Substitutions in a minibinder against ribosomal protein bL25

A tyrosine sits at the end of a strand in bL25, a protein of the bacterial large ribosomal subunit, just before a loop rich in glycine and charged residues. The surrounding site mixes small hydrophobic side chains with aspartates and arginines. Here a helical minibinder of 68 residues is varied against this target, one substitution at a time.

Target sequence: MQKVDLKAECRQANGKGAARKLRATGTIPGVLYGGDRDPLPIALNRRDLALIMQGHEGHHLLVQLSVEGANPETTLAFLQDLAVNPVSQMLDHADFRRVDPDKPIRTTVPVHVHGQPAGVRLGGVHQHVLREVEIEATPISLPERIDVDISNLGIGDSLHVSDLLKEGIPYTILTPGDRVISSVHVPRQVAEPAPGEAPAEGAAAPAAQAEENKSS

Starting binder: SEERRERIFERMDRRVERLRRIFRRGRRRIARSGLSPERKSRLRERLEEAIDRRMRAVFREVRAALNQ

Predicted complex (target, then binder):
């Protein structure tokens, strides 16, 4: 995983309305914690963090965090948690965990599939069931995502988490190997039974009630 | 709702400050002990892990409260 540079500064973590005052100036509060050092309240530029987030999916960023006023000023940290205001879509709070580059951490990473499954060309429907997996890796070995080629999936085939296991990968996959990542299904048959033939009665599907209420 | 979110963040800051004080006291107590350097190192690691767990719990609870 590549490191990204990010600047911050020390802040006071007290006072009524202090966090609201920070956000009014385009900065957001955060905490830098972990390791054998004090938890440290910090302030970050909201736009700087948003730009970094654009380049990375999810919230799993390894940053070289430079904190003005801290000793040491620079530390390696993992973006552990991020709070977003659901109305304004602005970042509200960010938490960074100091990491030891040699100690494994547990986190989830996205699974990206590539290629068009062979079964889709034959009329099948692809379903991407599991979009992320949990792994354990050192911060340096942590991948940004796991890429997998699904071009060889035919109708009725599934790709499982166990299919991601290869010799020499620098991480351990914790998600159970029998979980399905992607599958290709036959399309649901259009129910147009020929007169005089007894179609297989499906399970009582709930009547798709058209909640169409038109009164004059 | 902005006042509710502000109170959630204020509560978070108080909890973080409390954990910071607990961490400082724990480090001082270990440093002042008459224990061997190996035992001091193990106790520091356990203190780090305990504080880390509590910090993560604080942030998870804040996120849950913001989503209500």
């Amino acid at each position: 995983m590549q490191k990204v540079d990010l600047k911050a500064e020390c802040r006071q973590a007290n006072g009524k309305g202090a966090a609201r005052k920070l956000r009014a100036t385009g900065t957001i509060p955060g905490v830098l914690y972990g390791g054998d050092r004090d938890p440290l309240p910090i302030a970050l530029n909201r736009r700087d963090l948003a730009l970094i987030m654009q380049g990375h999916e999810g919230h799993h960023l390894l940053v070289q965090l430079s904190v003005e006023g801290a000793n040491p000023e620079t530390t390696l940290a993992f973006l552990q948690d991020l709070a977003v205001n659901p109305v304004s879509q602005m970042l509200d709070h960010a938490d960074f965990r100091r990491v030891d580059p040699d100690k494994p951490i547990r986190t989830t990473v996205p699974v990206h599939v590539h290629g068009q499954p062979a079964g889709v060309r034959l009329g099948g429907v692809h379903q991407h069931v599991l979009r992320e997996v949990e792994i354990e890796a050192t911060p340096i070995s942590l991948p940004e995502r796991i890429d997998v080629d699904i071009s060889n999936l035919g109708i009725g085939d599934s790709l499982h988490v166990s299919d991601l296991l290869k010799e020499g990968i620098p991480y351990t996959i914790l998600t159970p190997g029998d979980r399905v990542i992607s599958s290709v299904h036959v399309p649901r048959q259009v129910a147009e039974p020929a007169p005089g033939e007894a179609p297989a009665e499906g399970a009582a599907a709930p009547a798709a009630q058209a909640e169409e209420n038109k009164s004059s | 709702s902005e006042e509710r979110r502000e109170r959630i963040f204020e509560r978070m800051d108080r909890r973080v400050e409390r954990l910071r004080r607990i961490f400082r006291r724990g480090r001082r107590r270990i440093a002042r002990s008459g224990l061997s350097p190996e035992r001091k190192s193990r106790l520091r690691e356990r203190l780090e892990e305990a504080i880390d767990r509590r910090m993560r719990a604080v942030f998870r609870e804040v996120r849950a409260a913001l989503n209500q």

All structures and effects here come from computation, not from experiment. Each variant is made from, and compared with, the best design so far, called the working design. At first this is the starting binder, which has no reliably modelled position on the target.

With E6A, in the binder's first helix, the predicted association with the target deteriorates. Alanine removes a negative charge, but neither version settles into a dependable pose, so contacts cannot explain the decline. Glu6 stays.

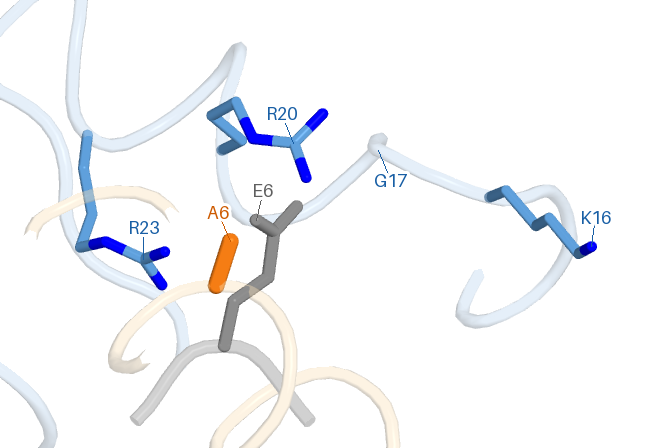
E6A near target Lys16, Gly17, Arg20 and Arg23, with the old side chain in gray, the new one in orange and target residues in blue. Throughout, dashed lines are the polar contacts of just the one model drawn; a bond that most other predictions lack is treated as absent in the text.

Predicted affinity following E10S, one turn along the same helix, is about unchanged. The binder's placement is as uncertain with the small, neutral serine as with glutamate, and the substitution is not kept.

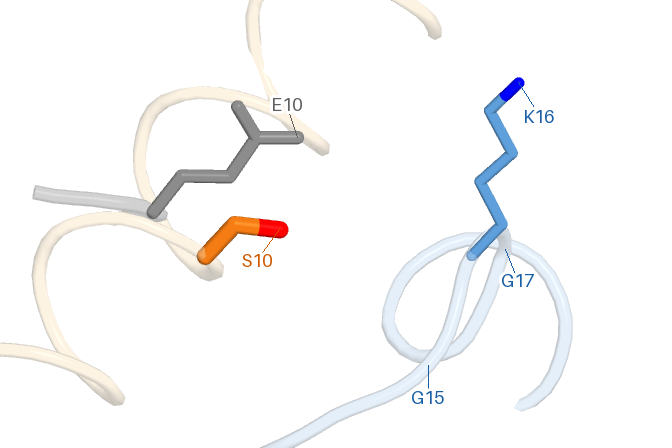
E10S with target Gly15, Lys16 and Gly17.

The F59A variant, altered in the second helix, is expected to bind about as well as the working design. Cutting the aromatic side chain back to a methyl group leaves the pose unresolved, and Phe59 is retained.

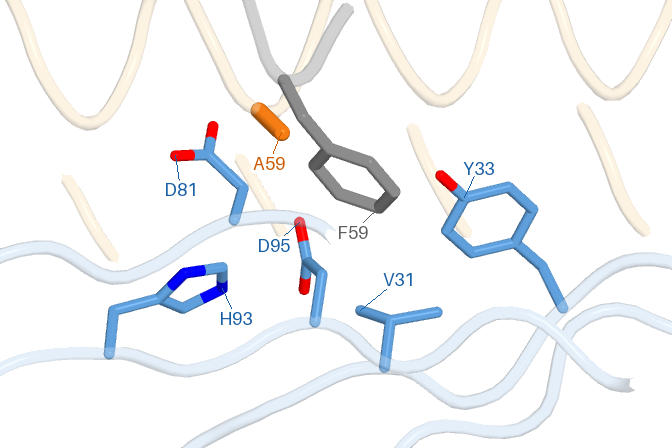
F59A with target Val31, Tyr33, His93 and Asp95.

For F59L, the computation gives tighter binding. A credible pose now emerges, with binder Leu59 lying against target Tyr33 and Asp95. Since alanine did not help, removing the ring is evidently not enough. Leucine may be large enough to cover this patch of strands while fitting more easily than phenylalanine. This variant becomes the working design.

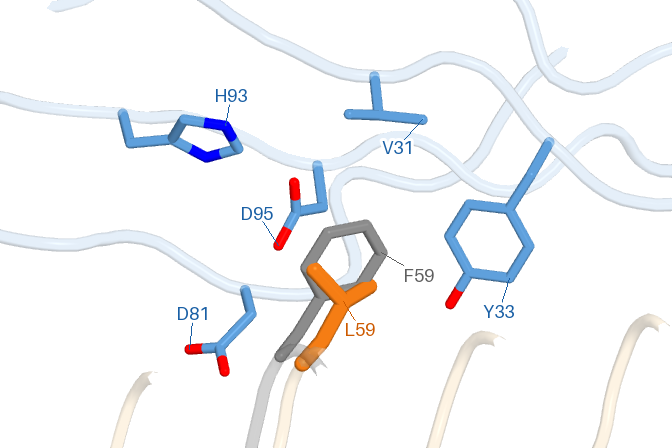
F59L with target Val31, Tyr33, His93 and Asp95.

Following F23V, in the first helix, predicted binding is greatly reduced. Binder Phe23 rests along target Asp36, Arg37 and Asp38, and with valine the binder loses its defined placement. Even a charged loop offers backbone and methylene groups for a flat ring to cover, and valine is probably too short to reach them. Phe23 stays.

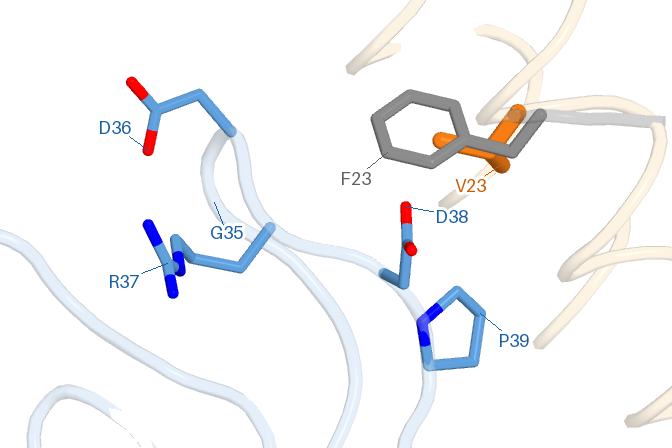
F23V beside the target loop from Gly35 to Pro39.

With E6K, the modelled association deteriorates sharply. In the working design, binder Glu6 lies against target Arg20 and forms a salt bridge with target Arg23, whereas the lysine variant has no trustworthy pose. The likely cause is repulsion from placing a positive charge beside these helical arginines. The substitution is dropped.

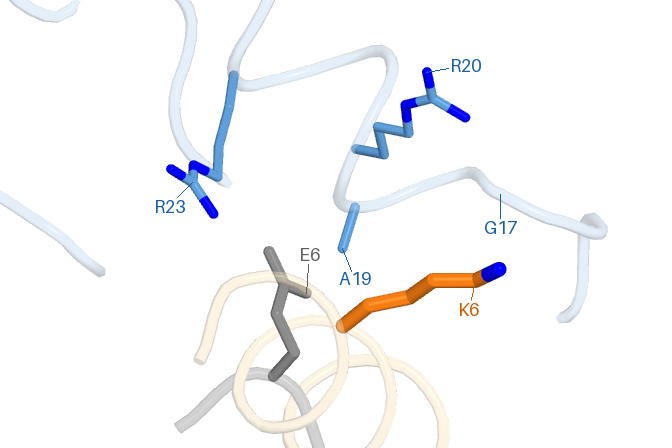
E6K with target Gly17, Ala19, Arg20 and Arg23.

Affinity following R20L, in the binder's first helix, is predicted to be far lower. Binder Arg20 lies over target Asp38 and Pro39, and with leucine the pose becomes uncertain. Arginine has a long hydrocarbon stem to lay on a proline and a positive tip suited to an acidic neighborhood. Leucine presumably lacks both the reach and the polarity, and the arginine is kept.

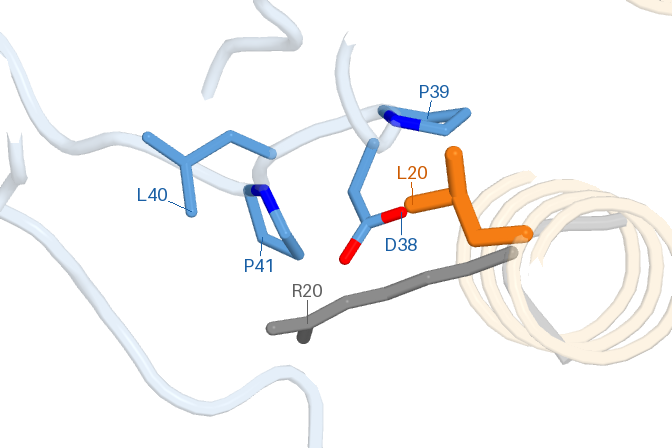
R20L, laid onto the earlier design's pose, with target Asp38, Pro39, Leu40 and Pro41.

The M12T variant shows diminished binding in the model. Binder Met12, in the first helix, leans on target His93, while threonine leaves no reliable pose. A flexible methionine can mold itself to a ring, which the shorter, more polar threonine probably cannot do. Threonine is also less favorable in a helix. Met12 remains.

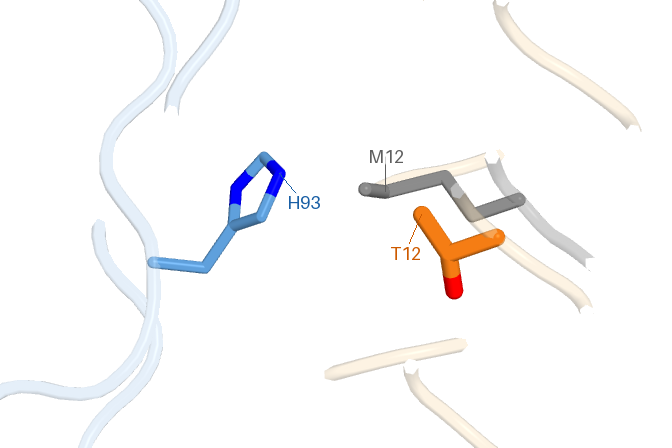
M12T with target His93.

For L19V, the computation gives much tighter binding. Binder Leu19, in the first helix, has no consistent contact with the target, and valine only grazes target Pro39. The larger changes lie elsewhere: binder Phe9 now meets target Pro29, and binder Met12 and Leu59 both reach target Val31. This suggests an indirect effect, in which the smaller side chain lets the binder's helices seat better on the target's strands. L19V joins F59L in the working design.

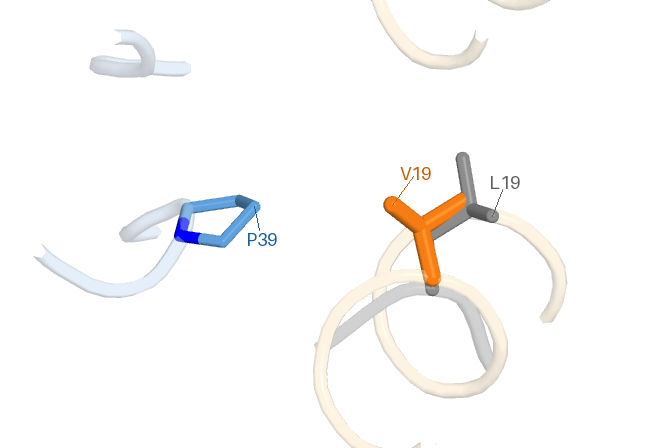
L19V with target Pro39.

Following V16I, also in the first helix, predicted binding is greatly reduced. Binder Val16 just brushes target Val31 and Pro39, while isoleucine presses more fully on Val31. Binder Arg63 gains contact with target Ala83, but binder Met12 loses its hold on target Val31. The extra methylene may crowd a snug spot and displace a useful neighbor, so a closer contact at one position need not improve the whole interface. Val16 stays.

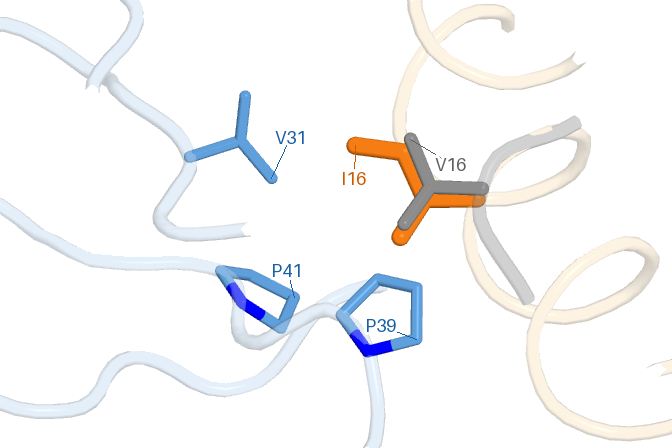
V16I with target Val31, Pro39 and Pro41.

With R5L, near the start of the first helix, the predicted association improves. Binder Arg5 touches target Asn85 and forms a salt bridge with target Asp92. Leucine gives these up and lies against target Arg23 instead. An exposed salt bridge often contributes little because water competes for both partners. Leucine may gain more by covering the stem of the target arginine while removing a positive charge from its vicinity. R5L is carried forward.

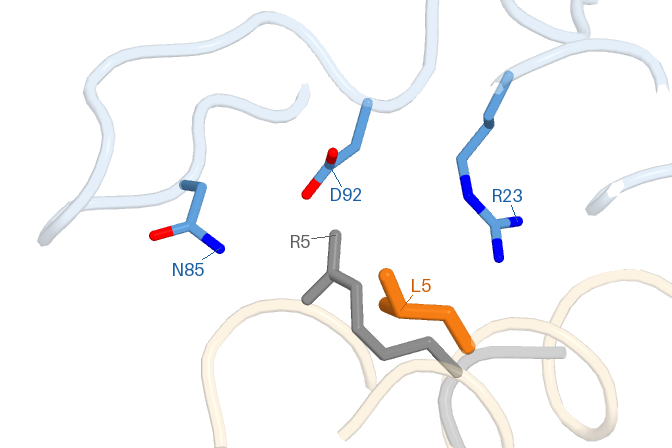
R5L with target Arg23, Asn85 and Asp92.

Predicted affinity following E10Y is essentially unchanged. Binder Glu10 makes a hydrogen bond to the backbone of target Gly17. Tyrosine loses that bond and only skims target Gly15, while binder Glu6 picks up contact with target Lys16. Either these changes offset one another or the hydrogen bond matters little. The working design keeps Glu10.

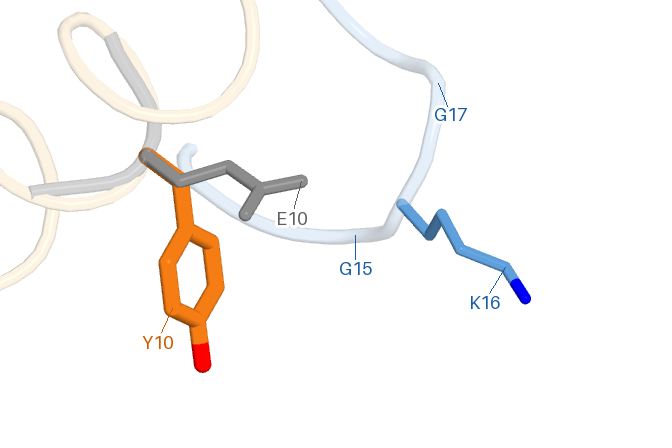
E10Y with target Gly15, Lys16 and Gly17.

The E6A variant, now made in the design carrying R5L, L19V and F59L, roughly preserves the computed binding. Here binder Glu6 lies against target Gly17, hydrogen-bonds to its backbone and forms a salt bridge with target Arg20. Alanine keeps only a light touch on that arginine. Farther along the helix, binder Arg20 gains a salt bridge to target Asp38, and binder Arg27 switches from that aspartate to target Asp36.

These rearrangements may compensate, or the interface may now be secure enough to spare the glutamate. The same substitution was unfavorable in the starting binder, so its effect depends on the rest of the sequence. Glu6 is retained.

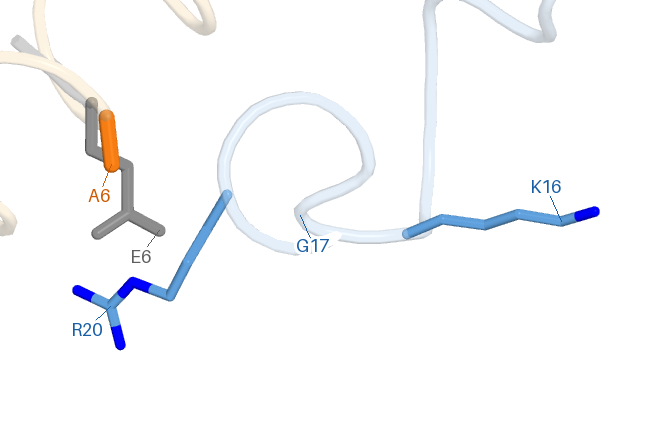
E6A with target Lys16, Gly17 and Arg20.

For L66I, near the end of the second helix, computed binding is about unaltered. Both side chains sit on target Ala83, and isoleucine also reaches target Asp92. The two are equal in size and similarly hydrophobic, and this spot appears to accept either shape. Leu66 stays.

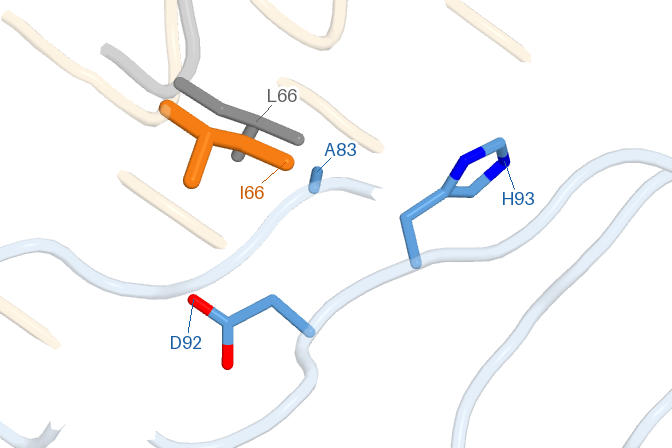
L66I with target Ala83, Asp92 and His93.

Following E48Q, in the second helix, predicted binding remains much the same. Binder Glu48 lies on target Gly35 and Asp36, which puts like charges close together. Glutamine keeps the contacts and removes that pairing, yet brings no clear benefit, perhaps because water already screens the repulsion. The substitution is not adopted.

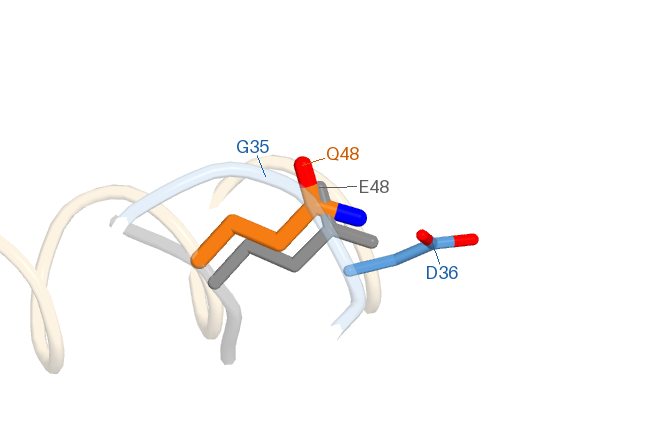
E48Q with target Gly35 and Asp36.

The best design overall carries R5L, L19V and F59L. It has a confidently modelled interface and is predicted to bind far better than the starting binder.

Final binder: SEERLERIFERMDRRVERVRRIFRRGRRRIARSGLSPERKSRLRERLEEAIDRRMRAVLREVRAALNQ

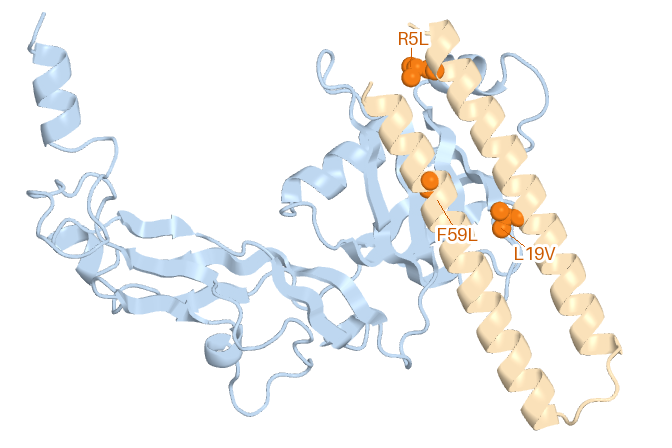
The final complex, with the target in pale blue, the binder in pale orange and the side chains that differ from the start as orange spheres.

For this target, the predictions favor closely fitted hydrophobic side chains over the strands. Binder Leu59 lies on target Tyr33 and Asp95, where leucine does better than phenylalanine or alanine. Binder Met12 covers target Val31 and His93, with binder Val16 alongside on Val31, and neither threonine at 12 nor the larger isoleucine at 16 is favored. At binder position 19, valine is strongly preferred to leucine despite little direct contact. Binder Phe9 and Met55 extend the packing in the model, though neither was varied.

At the target loop from Asp36 to Pro39, the predictions favor a broad ring at binder position 23 and a long, positive arginine at 20, and shorter aliphatic replacements are best avoided. Facing target Arg20 and Arg23, they favor leucine at binder position 5 and glutamate at 6, where alanine is tolerated in the improved design but lysine is best avoided. Binder positions 10, 48 and 66 accept the alternatives tried. Overall, the predictions favor getting side-chain size right at the center of the interface and keeping positive charge away from the target's helical arginines.